Side-chain recognition between a minibinder and MsrB

A tryptophan, set in a loop close to a cysteine, was the most distinctive residue of the site chosen on peptide methionine sulfoxide reductase MsrB, an enzyme that repairs oxidized methionine. Nothing here rests on a binding measurement: structures and outcomes alike were computed.

Target sequence: MDKLEKSLDVWRELLSDERFRICRLGGTERAFSGEYYATSVPGVYHCACCDAPLFDSDAKYDAGCGWPSYFQPVAASALTSRDDYSHGMHRIEVLCARCDAHLGHVFPDGPPPTGLRYCINSASLRLKPRDEG

Starting binder sequence: GVIAEIILESEKKKLEIYWNKKRKIATFNLFDKTDEEGKNATGFNIPPKKLLEILGLPEDASDEERLRRIRELGKKILAAAQ

Structure prediction before any mutation:
């Protein structure tokens, strides 16, 4: 996987204010406010910054937490992770492996087959709907 | 339906709390009162097992007891955020 690096000034010009705040500065969208927390449209969710594929709608489920949630990424190589100790909690942050966009967090309270819950900011994603075919 | 809402405020901050009765997840939005649209909100959730640990409750605790303890937790979060 080749890294994509751009300066913050370039990202600020390319991204909306909300996407910049979340993806590049590590902010979090307000729960229940994002585009995708209740979406059921089939397709692939791509990184809003670099357009890498991240999650397939087949892995999306209703976690009831206020953000779109997935039990796995499209591939293990799509994401990186690191410890996050903010807000008096220990969480595992997940990032786009290609461009380091902040995506959200992963928790061990998800459904089969993985038992994982990737709780992701809608602002970090762009859905590419799958044709009916 | 299955979501209860609690809104708490301090002098400078507002905390919105959503309790999902079915999923047993607590969701929080914390923001400055001057940020009326919540554009710089801090959002987070607490999963079911961790929530029970924090609240000091057994797995069979009622929703009423959980909501009461969640409100108390929210007051502590607000106090710490001042």
């Amino acid at each position: 996987m080749d890294k994509l690096e751009k300066s913050l000034d370039v990202w600020r010009e390319l991204l909306s204010d909300e996407r910049f705040r979340i993806c590049r500065l590590g902010g979090t969208e307000r729960a229940f406010s994002g585009e995708y927390y209740a979406t059921s449209v089939p397709g692939v969710y791509h990184c809003a910054c670099c357009d890498a594929p991240l999650f397939d709608s087949d892995a999306k489920y209703d976690a009831g937490c206020g953000w779109p949630s997935y039990f796995q990424p499209v591939a293990a190589s799509a994401l990186t992770s690191r410890d996050d100790y903010s807000h008096g909690m220990h969480r595992i942050e997940v990032l786009c492996a290609r461009c380091d966009a902040h995506l959200g967090h992963v928790f061990p309270d998800g459904p089969p087959p993985t038992g994982l819950r990737y709780c992701i900011n809608s602002a970090s994603l762009r859905l590419k709907p799958r044709d009916e075919g | 339906g299955v979501i209860a809402e609690i809104i708490l405020e301090s002098e400078k901050k507002k905390l919105e709390i959503y309790w999902n009765k079915k999923r047993k997840i607590a969701t929080f939005n914390l923001f400055d009162k001057t940020d009326e649209e919540g554009k710089n909100a801090t959002g987070f959730n607490i999963p079911p097992k961790k929530l029970l640990e924090i609240l000091g409750l057994p797995e069979d605790a009622s929703d009423e007891e959980r909501l009461r303890r969640i409100r108390e937790l929210g007051k502590k979060i607000l106090a710490a955020a001042q």

The tryptophan, Trp67, belonged to a site built mostly of loops, which also supplied Arg30, Phe32 and Cys65, while the target's strands contributed Phe107 and Arg117. The 82-residue binder met this surface chiefly with its four strands and their adjoining loops. Each mutant was made from, and compared with, the best design so far, called the reference. All replacements were in the binder.

1. Asn45, on the binder's fourth strand, was changed to Val. The asparagine had packed against the target's Cys65, Trp67 and Phe107 and hydrogen-bonded to Arg117. Predicted binding was much weaker. Valine kept only the Cys65 contact, and the binder's Pro47 and Pro48 came away from the target's Phe107 and Asp109. A branched hydrocarbon cannot accept a hydrogen bond, and it probably also fitted the aromatic surroundings poorly.

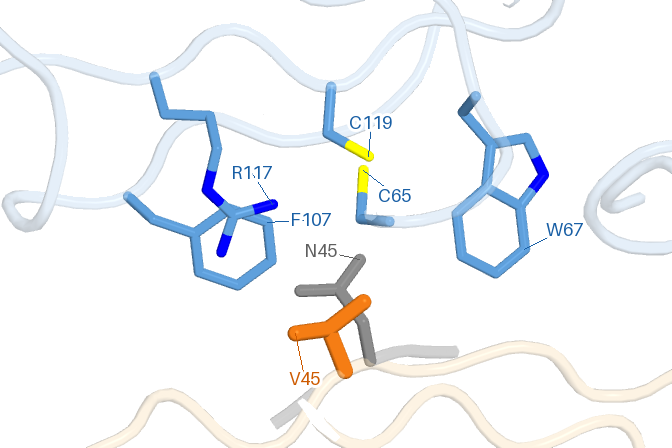
Asn45 to Val near the target's Cys65, Trp67, Phe107 and Arg117, with the old side chain gray, the new one orange and target residues blue. These views use one predicted model apiece and draw its polar contacts as dashes; the text goes by what most predictions agree on, which may be fewer bonds.

2. On the second strand, Glu16 to Leu replaced a residue that formed a salt bridge with the target's Arg30. The change was predicted to destabilize the complex severely. Leucine only grazed Arg30, and the binder's Thr27 lost the target's Phe32, although its Phe44 gained His87. The loss of charge pairing was the likeliest cause, since leucine has nothing to offer a guanidinium group.

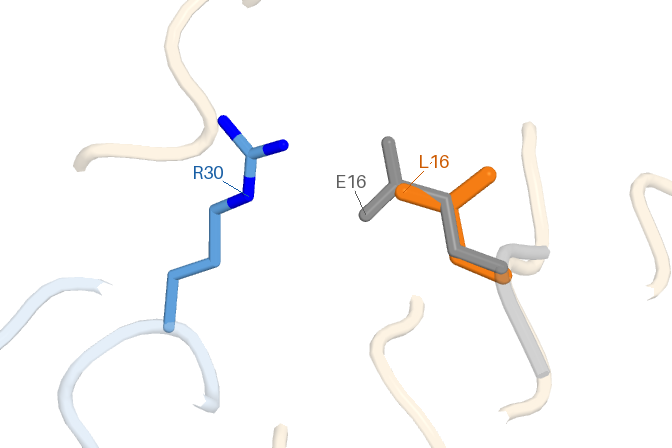
Glu16 to Leu, shown with the target's Arg30.

3. Tyr18, also on the second strand, rested against the target's Phe32 and was changed to Phe. The mutant was a better predicted binder and became the reference. Its ring packed on Phe32 as before, so the contacts did not explain the gain. Possibly the tyrosine hydroxyl had been partly shielded from water without finding a partner.

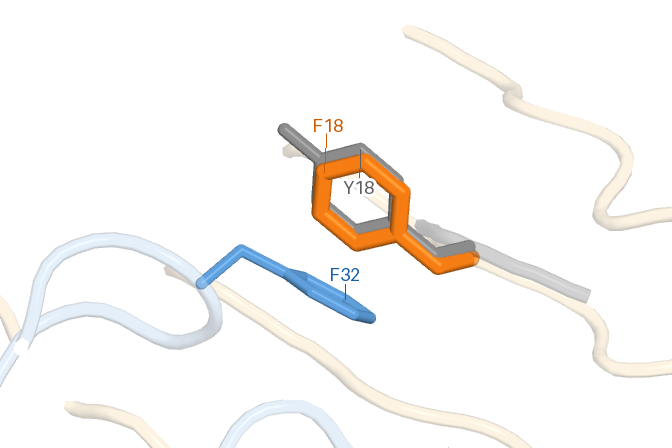
Tyr18 to Phe beside the target's Phe32.

4. Arg23 to Lys, in a loop, was combined with Asn29 to Gln, on the third strand. The arginine had hydrogen-bonded to the backbone of the target's Asp62 and touched Ala63; the asparagine had packed on Arg30 and Ala31 and bonded to the Ala31 backbone. Together the replacements were predicted to diminish binding. Glutamine preserved the asparagine's contacts, but lysine lost the Asp62 bond, and the binder's Thr27 and Ala41 parted from Phe32 and Arg30, respectively. Either replacement could have been responsible.

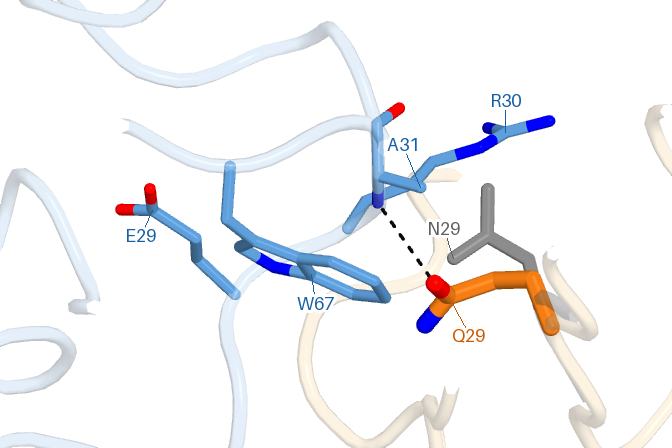
Asn29 to Gln among the target's Glu29, Arg30, Ala31 and Trp67.

5. Asn45 to Glu altered the amide that lay against the target's Cys65, Trp67 and Phe107 and bonded to Arg117. Predicted binding was weaker. Glutamate formed a salt bridge with Arg117 and kept both aromatic contacts, but Cys65 slipped away from it and from the binder's Thr27. The pairings of binder Glu16 with Arg30 and binder Phe44 with Met89 also disappeared. As with valine, the position seemed to prefer a compact, neutral, polar group, and a new salt bridge did not make up for the wider disturbance.

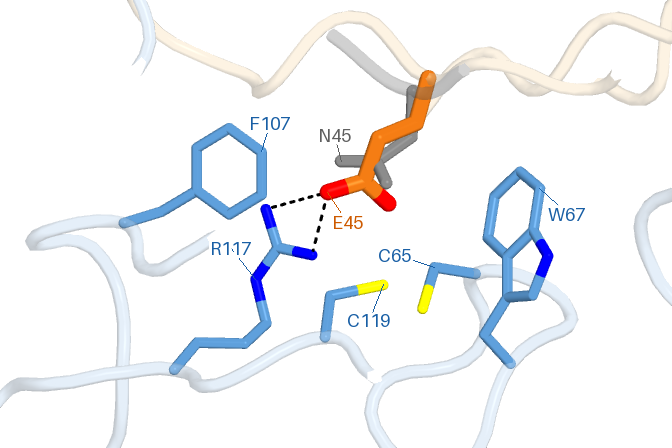
Asn45 to Glu with the target's Cys65, Trp67, Phe107 and Arg117.

6. Phe31, a third-strand residue that only brushed the target's Arg30 in the reference, was changed to Val. Predicted binding was essentially unchanged, and the replacement was not retained. Valine made similarly faint contact, while the binder's Lys14 came near the like-charged Arg30. The ring had apparently contributed little.

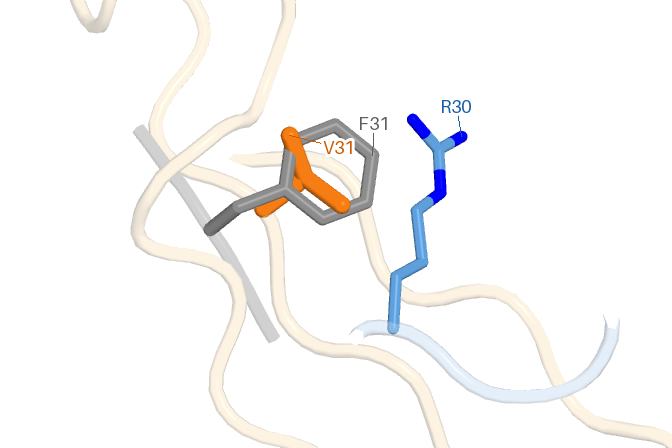
Phe31 to Val near the target's Arg30.

7. Asn20 to Pro replaced a second-strand residue that hydrogen-bonded to the backbone of the target's Gly64. This mutant was a poorer predicted binder. Proline scarcely reached Gly64, and contacts vanished between binder Ile3 and Phe32 and between binder Pro48 and Asp109. Proline has no hydrogen-bond donor and suits strands badly, so both the missing bond and a distorted backbone may have counted.

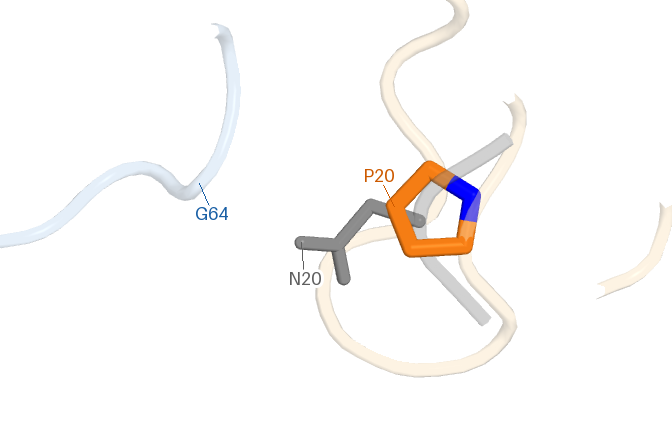
Asn20 to Pro beside the target's Gly64.

8. Ala41 to Glu was paired with Pro48 to Lys. The alanine, in a loop, had packed on the target's Arg30, and the proline, in the first helix, on Asp109. The pair was predicted to diminish binding sharply. Glu41 gained a salt bridge with Arg30 and a backbone hydrogen bond to Arg21, and the binder's Arg23 paired with Asp62. However, Lys48 found no lasting partner, and the binder's Ile3 and Asn20 lost their hold on Phe32 and Gly64. Added charge pairs evidently did not offset these losses, though neither replacement could be blamed alone.

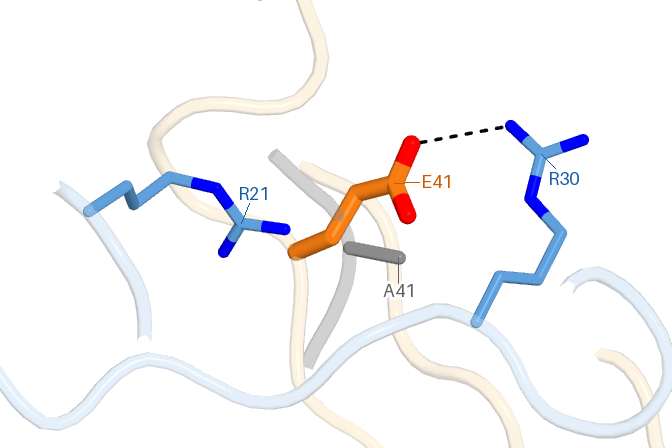
Ala41 to Glu with the target's Arg21 and Arg30.

9. Phe18, packed against the target's Phe32, was changed to His. The replacement was predicted to destabilize the complex. Histidine still lay on Phe32, but its ring is smaller and more polar. Taken with the earlier tyrosine, this suggested that the contact favored a wholly nonpolar ring.

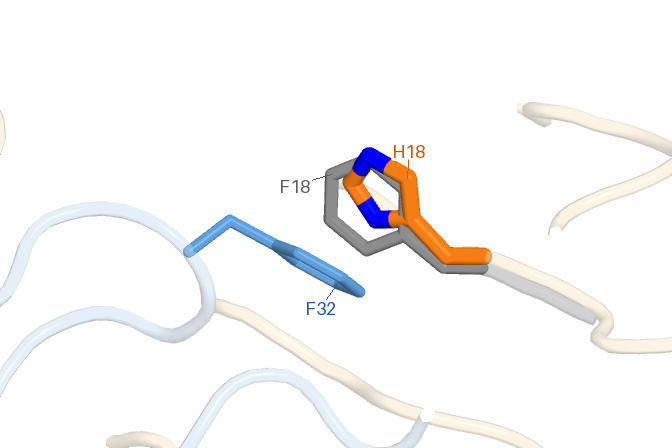
Phe18 to His against the target's Phe32.

10. Thr27 to Ser, on the third strand, came with Lys76 to Arg, in the second helix. The threonine had packed on the target's Phe32, Cys65 and Trp67 and bonded to the Cys65 backbone; the lysine had no regular contact with the target. Predicted binding was stronger, and the double mutant became the reference. Serine kept the hydrogen bond and the Trp67 contact while giving up the other packing, and Arg76 made no lasting contact. Removing a methyl group may have eased crowding, but the effects of the two replacements were not separated.

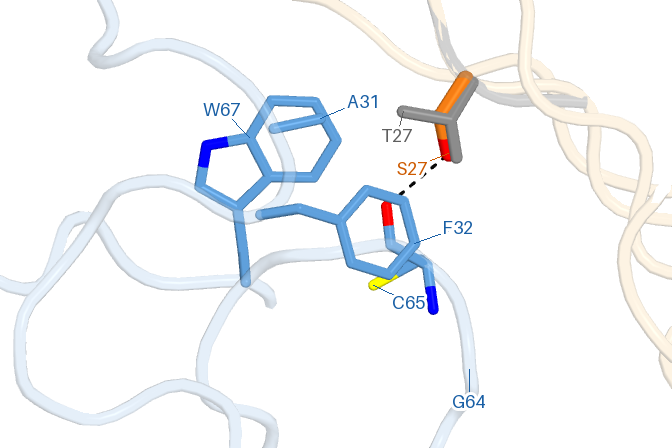
Thr27 to Ser among the target's Phe32, Cys65 and Trp67.

11. Arg23, which in this reference packed only on the target's Ala63, was changed to Tyr. The result was a poorer predicted binder. Tyrosine touched the same alanine, leaving no obvious explanation in the contacts. A broad, rigid ring may have adapted less readily to this target loop than a flexible chain.

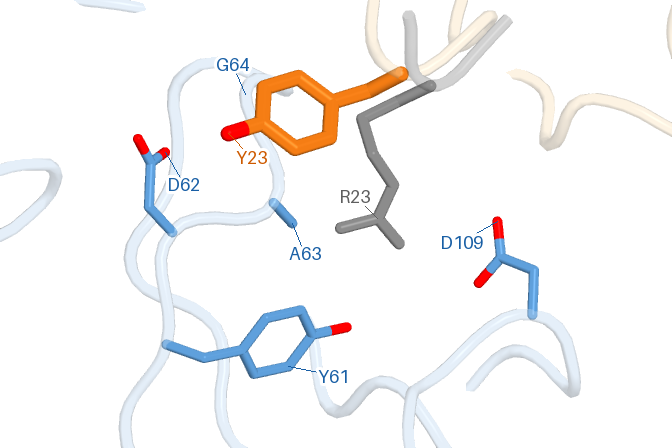
Arg23 to Tyr beside the target's loop from Tyr61 to Gly64.

12. Arg23 to Gln placed an amide where the arginine had rested on the target's Ala63. Predicted binding stayed about the same, so arginine was kept. Glutamine held the Ala63 contact and bonded to the Asp62 backbone, while the binder's Asn20 and Ile25 gained packing on Gly64 and Arg117. These additions brought no clear benefit, and a positive charge appeared dispensable here.

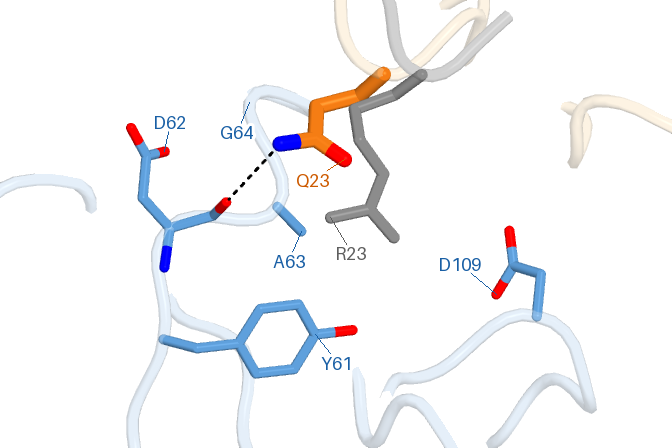
Arg23 to Gln near the target's Asp62, Ala63 and Gly64.

13. Gly38 to Tyr and Asn40 to His changed two loop residues that had made only glancing contact with the target's Arg30 and Arg21, respectively. The mutant was predicted to bind about as well as the reference and was set aside. His40 packed on the target's Glu29 and Arg30, Tyr38 found no consistent partner, and the backbone of the binder's Lys39 lost its bond to Arg21. Gain and loss may have cancelled.

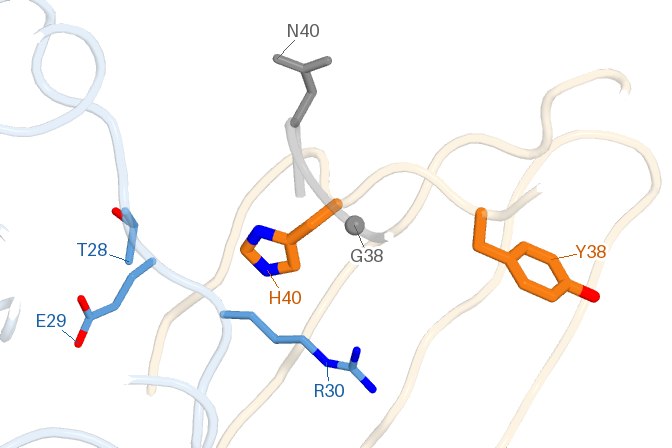
Asn40 to His and Gly38 to Tyr near the target's Thr28, Glu29 and Arg30, with the old binder laid onto the new pose.

14. In the same loop, Lys39 to Trp accompanied Ala41 to Asp. Both old residues had bonded through their backbones to the target's Arg21, and the alanine had also packed on Arg30. Predicted binding was far weaker. The mutant could not be placed reliably on the target, so its contacts were unknown. The bulky ring or the added carboxylate might have upset the loop. Both mutants with an acid at position 41 fared badly, but each carried a second replacement.

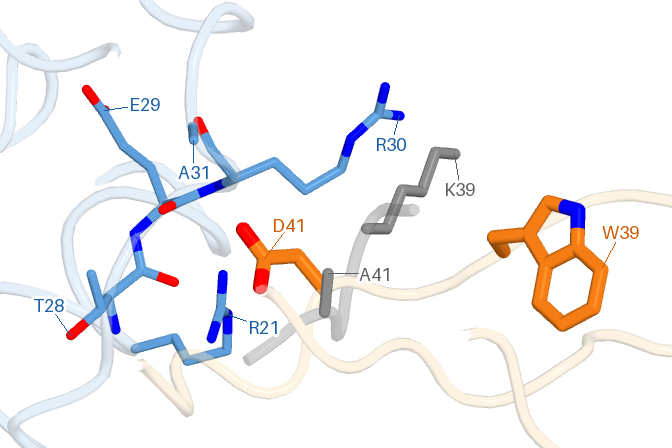
Ala41 to Asp and Lys39 to Trp near the target's Arg21 and Arg30, with the mutant laid onto the earlier design's pose.

15. Arg23, lying against the target's Ala63, was changed to Met. This made no appreciable difference to predicted binding, and the reference stood. Methionine packed on Ala63, and the binder's Asn20 and Ile25 again picked up Gly64 and Arg117. Flexible chains thus seemed acceptable here with or without a charge, although lysine had never been tested alone.

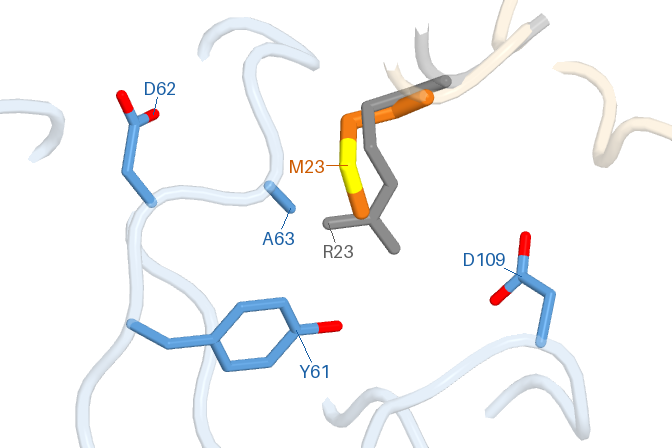
Arg23 to Met with the target's Tyr61, Asp62 and Ala63.

16. Glu37 to Asp shortened a loop residue whose backbone hydrogen-bonded to the target's Arg30. Predicted binding was little affected, and glutamate remained. Aspartate made only marginal contact with Arg30, which suggested that this bond had added little.

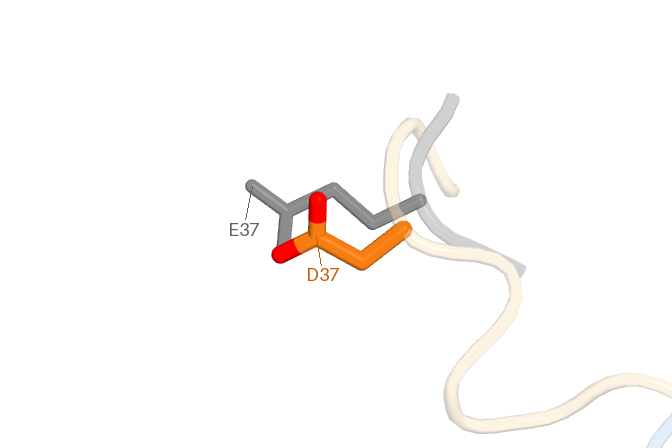
Glu37 to Asp, with no target residue close enough to be drawn.

17. Phe18 to Glu exchanged the ring that packed on the target's Phe32 for a carboxylate. The replacement was predicted to destabilize the complex greatly, and no trustworthy binding arrangement emerged. A charged group probably suited the face of Phe32 even less than the polar rings of tyrosine and histidine had.

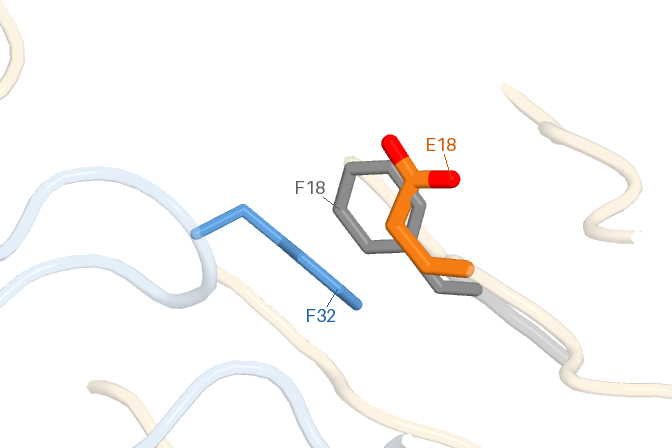
Phe18 to Glu, shown with the target's Phe32.

18. Gly43, on the fourth strand, lay just within reach of the target's Thr28, Glu29 and Trp67 and was changed to Ser. This was predicted to boost binding, and the mutant became the reference. Serine packed on Thr28 and Trp67, while the binder's Arg23 gained Tyr61 and its Ile25 gained Arg117. The small side chain probably filled a gap beside the tryptophan, and it may also have steadied the strand, since glycine is unusually flexible.

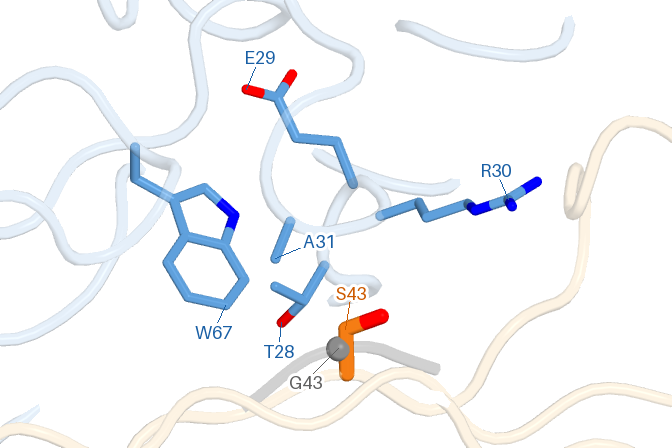
Gly43 to Ser with the target's Thr28, Glu29 and Trp67.

19. Asn20 to Ser was combined with Phe44 to Ile. The asparagine had packed on the target's Gly64 and bonded to its backbone; the phenylalanine, on the fourth strand, had packed on Met89. The mutant was a much poorer predicted binder. Its position on the target was too uncertain for contacts to be read. Serine may have been too short to reach Gly64, or isoleucine a poor substitute for a ring against methionine.

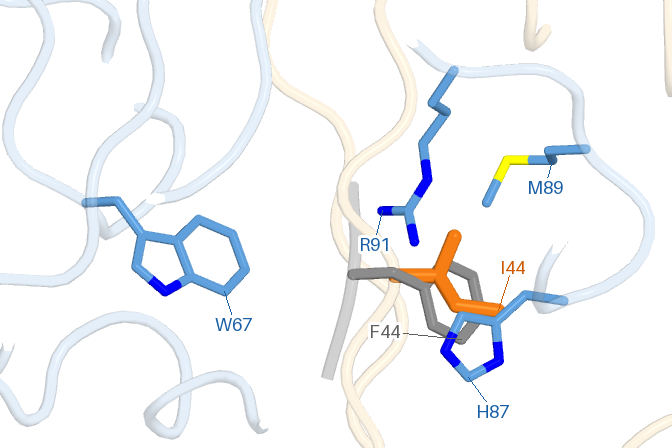
Phe44 to Ile near the target's Trp67, His87, Met89 and Arg91, with the mutant laid onto the earlier design's pose.

The best design overall was mutant 18, which carried Tyr18 to Phe, Thr27 to Ser, Gly43 to Ser and Lys76 to Arg. Its predicted binding was far stronger than that of the starting design, and its interface was modelled with confidence.

Final binder sequence: GVIAEIILESEKKKLEIFWNKKRKIASFNLFDKTDEEGKNATSFNIPPKKLLEILGLPEDASDEERLRRIRELGKRILAAAQ

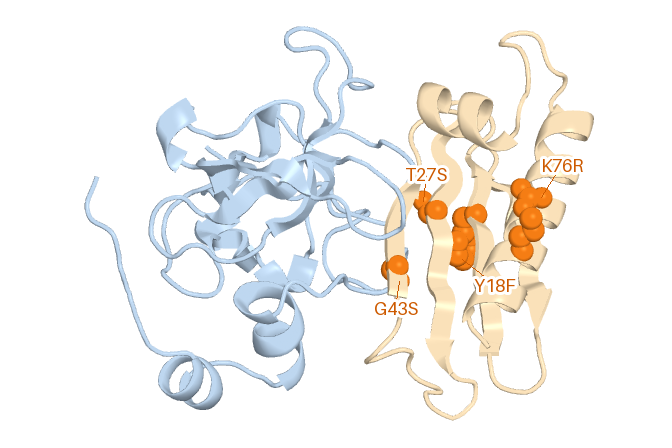
The whole final complex, with the target pale blue, the binder pale orange and the side chains that differ from the start as orange spheres.

The predictions favored a close fit of small polar residues around the target's Trp67: Ser43 against the ring, Asn45 hydrogen-bonded to Arg117, and Ser27 bonded to the Cys65 backbone, though Ser27 was tested only together with Arg76. On either side, they favored a nonpolar aromatic ring at binder position 18 against Phe32 and a carboxylate at position 16 opposite Arg30. Asn20 seemed worth keeping for its bond to the Gly64 backbone. So, less certainly, did Asn29 at Ala31, Phe44 at Met89 and Pro48 at Asp109, which were changed only in double mutants.

Binder positions 31 and 37 tolerated the smaller residues tried, and position 23 accepted glutamine or methionine but not tyrosine. The predictions disfavored polar or charged groups at 18, loss of the acid at 16, proline at 20, valine or glutamate at 45 and, tentatively, acids at 41. New salt bridges did not improve predicted binding where they came at the expense of existing packing and hydrogen bonds.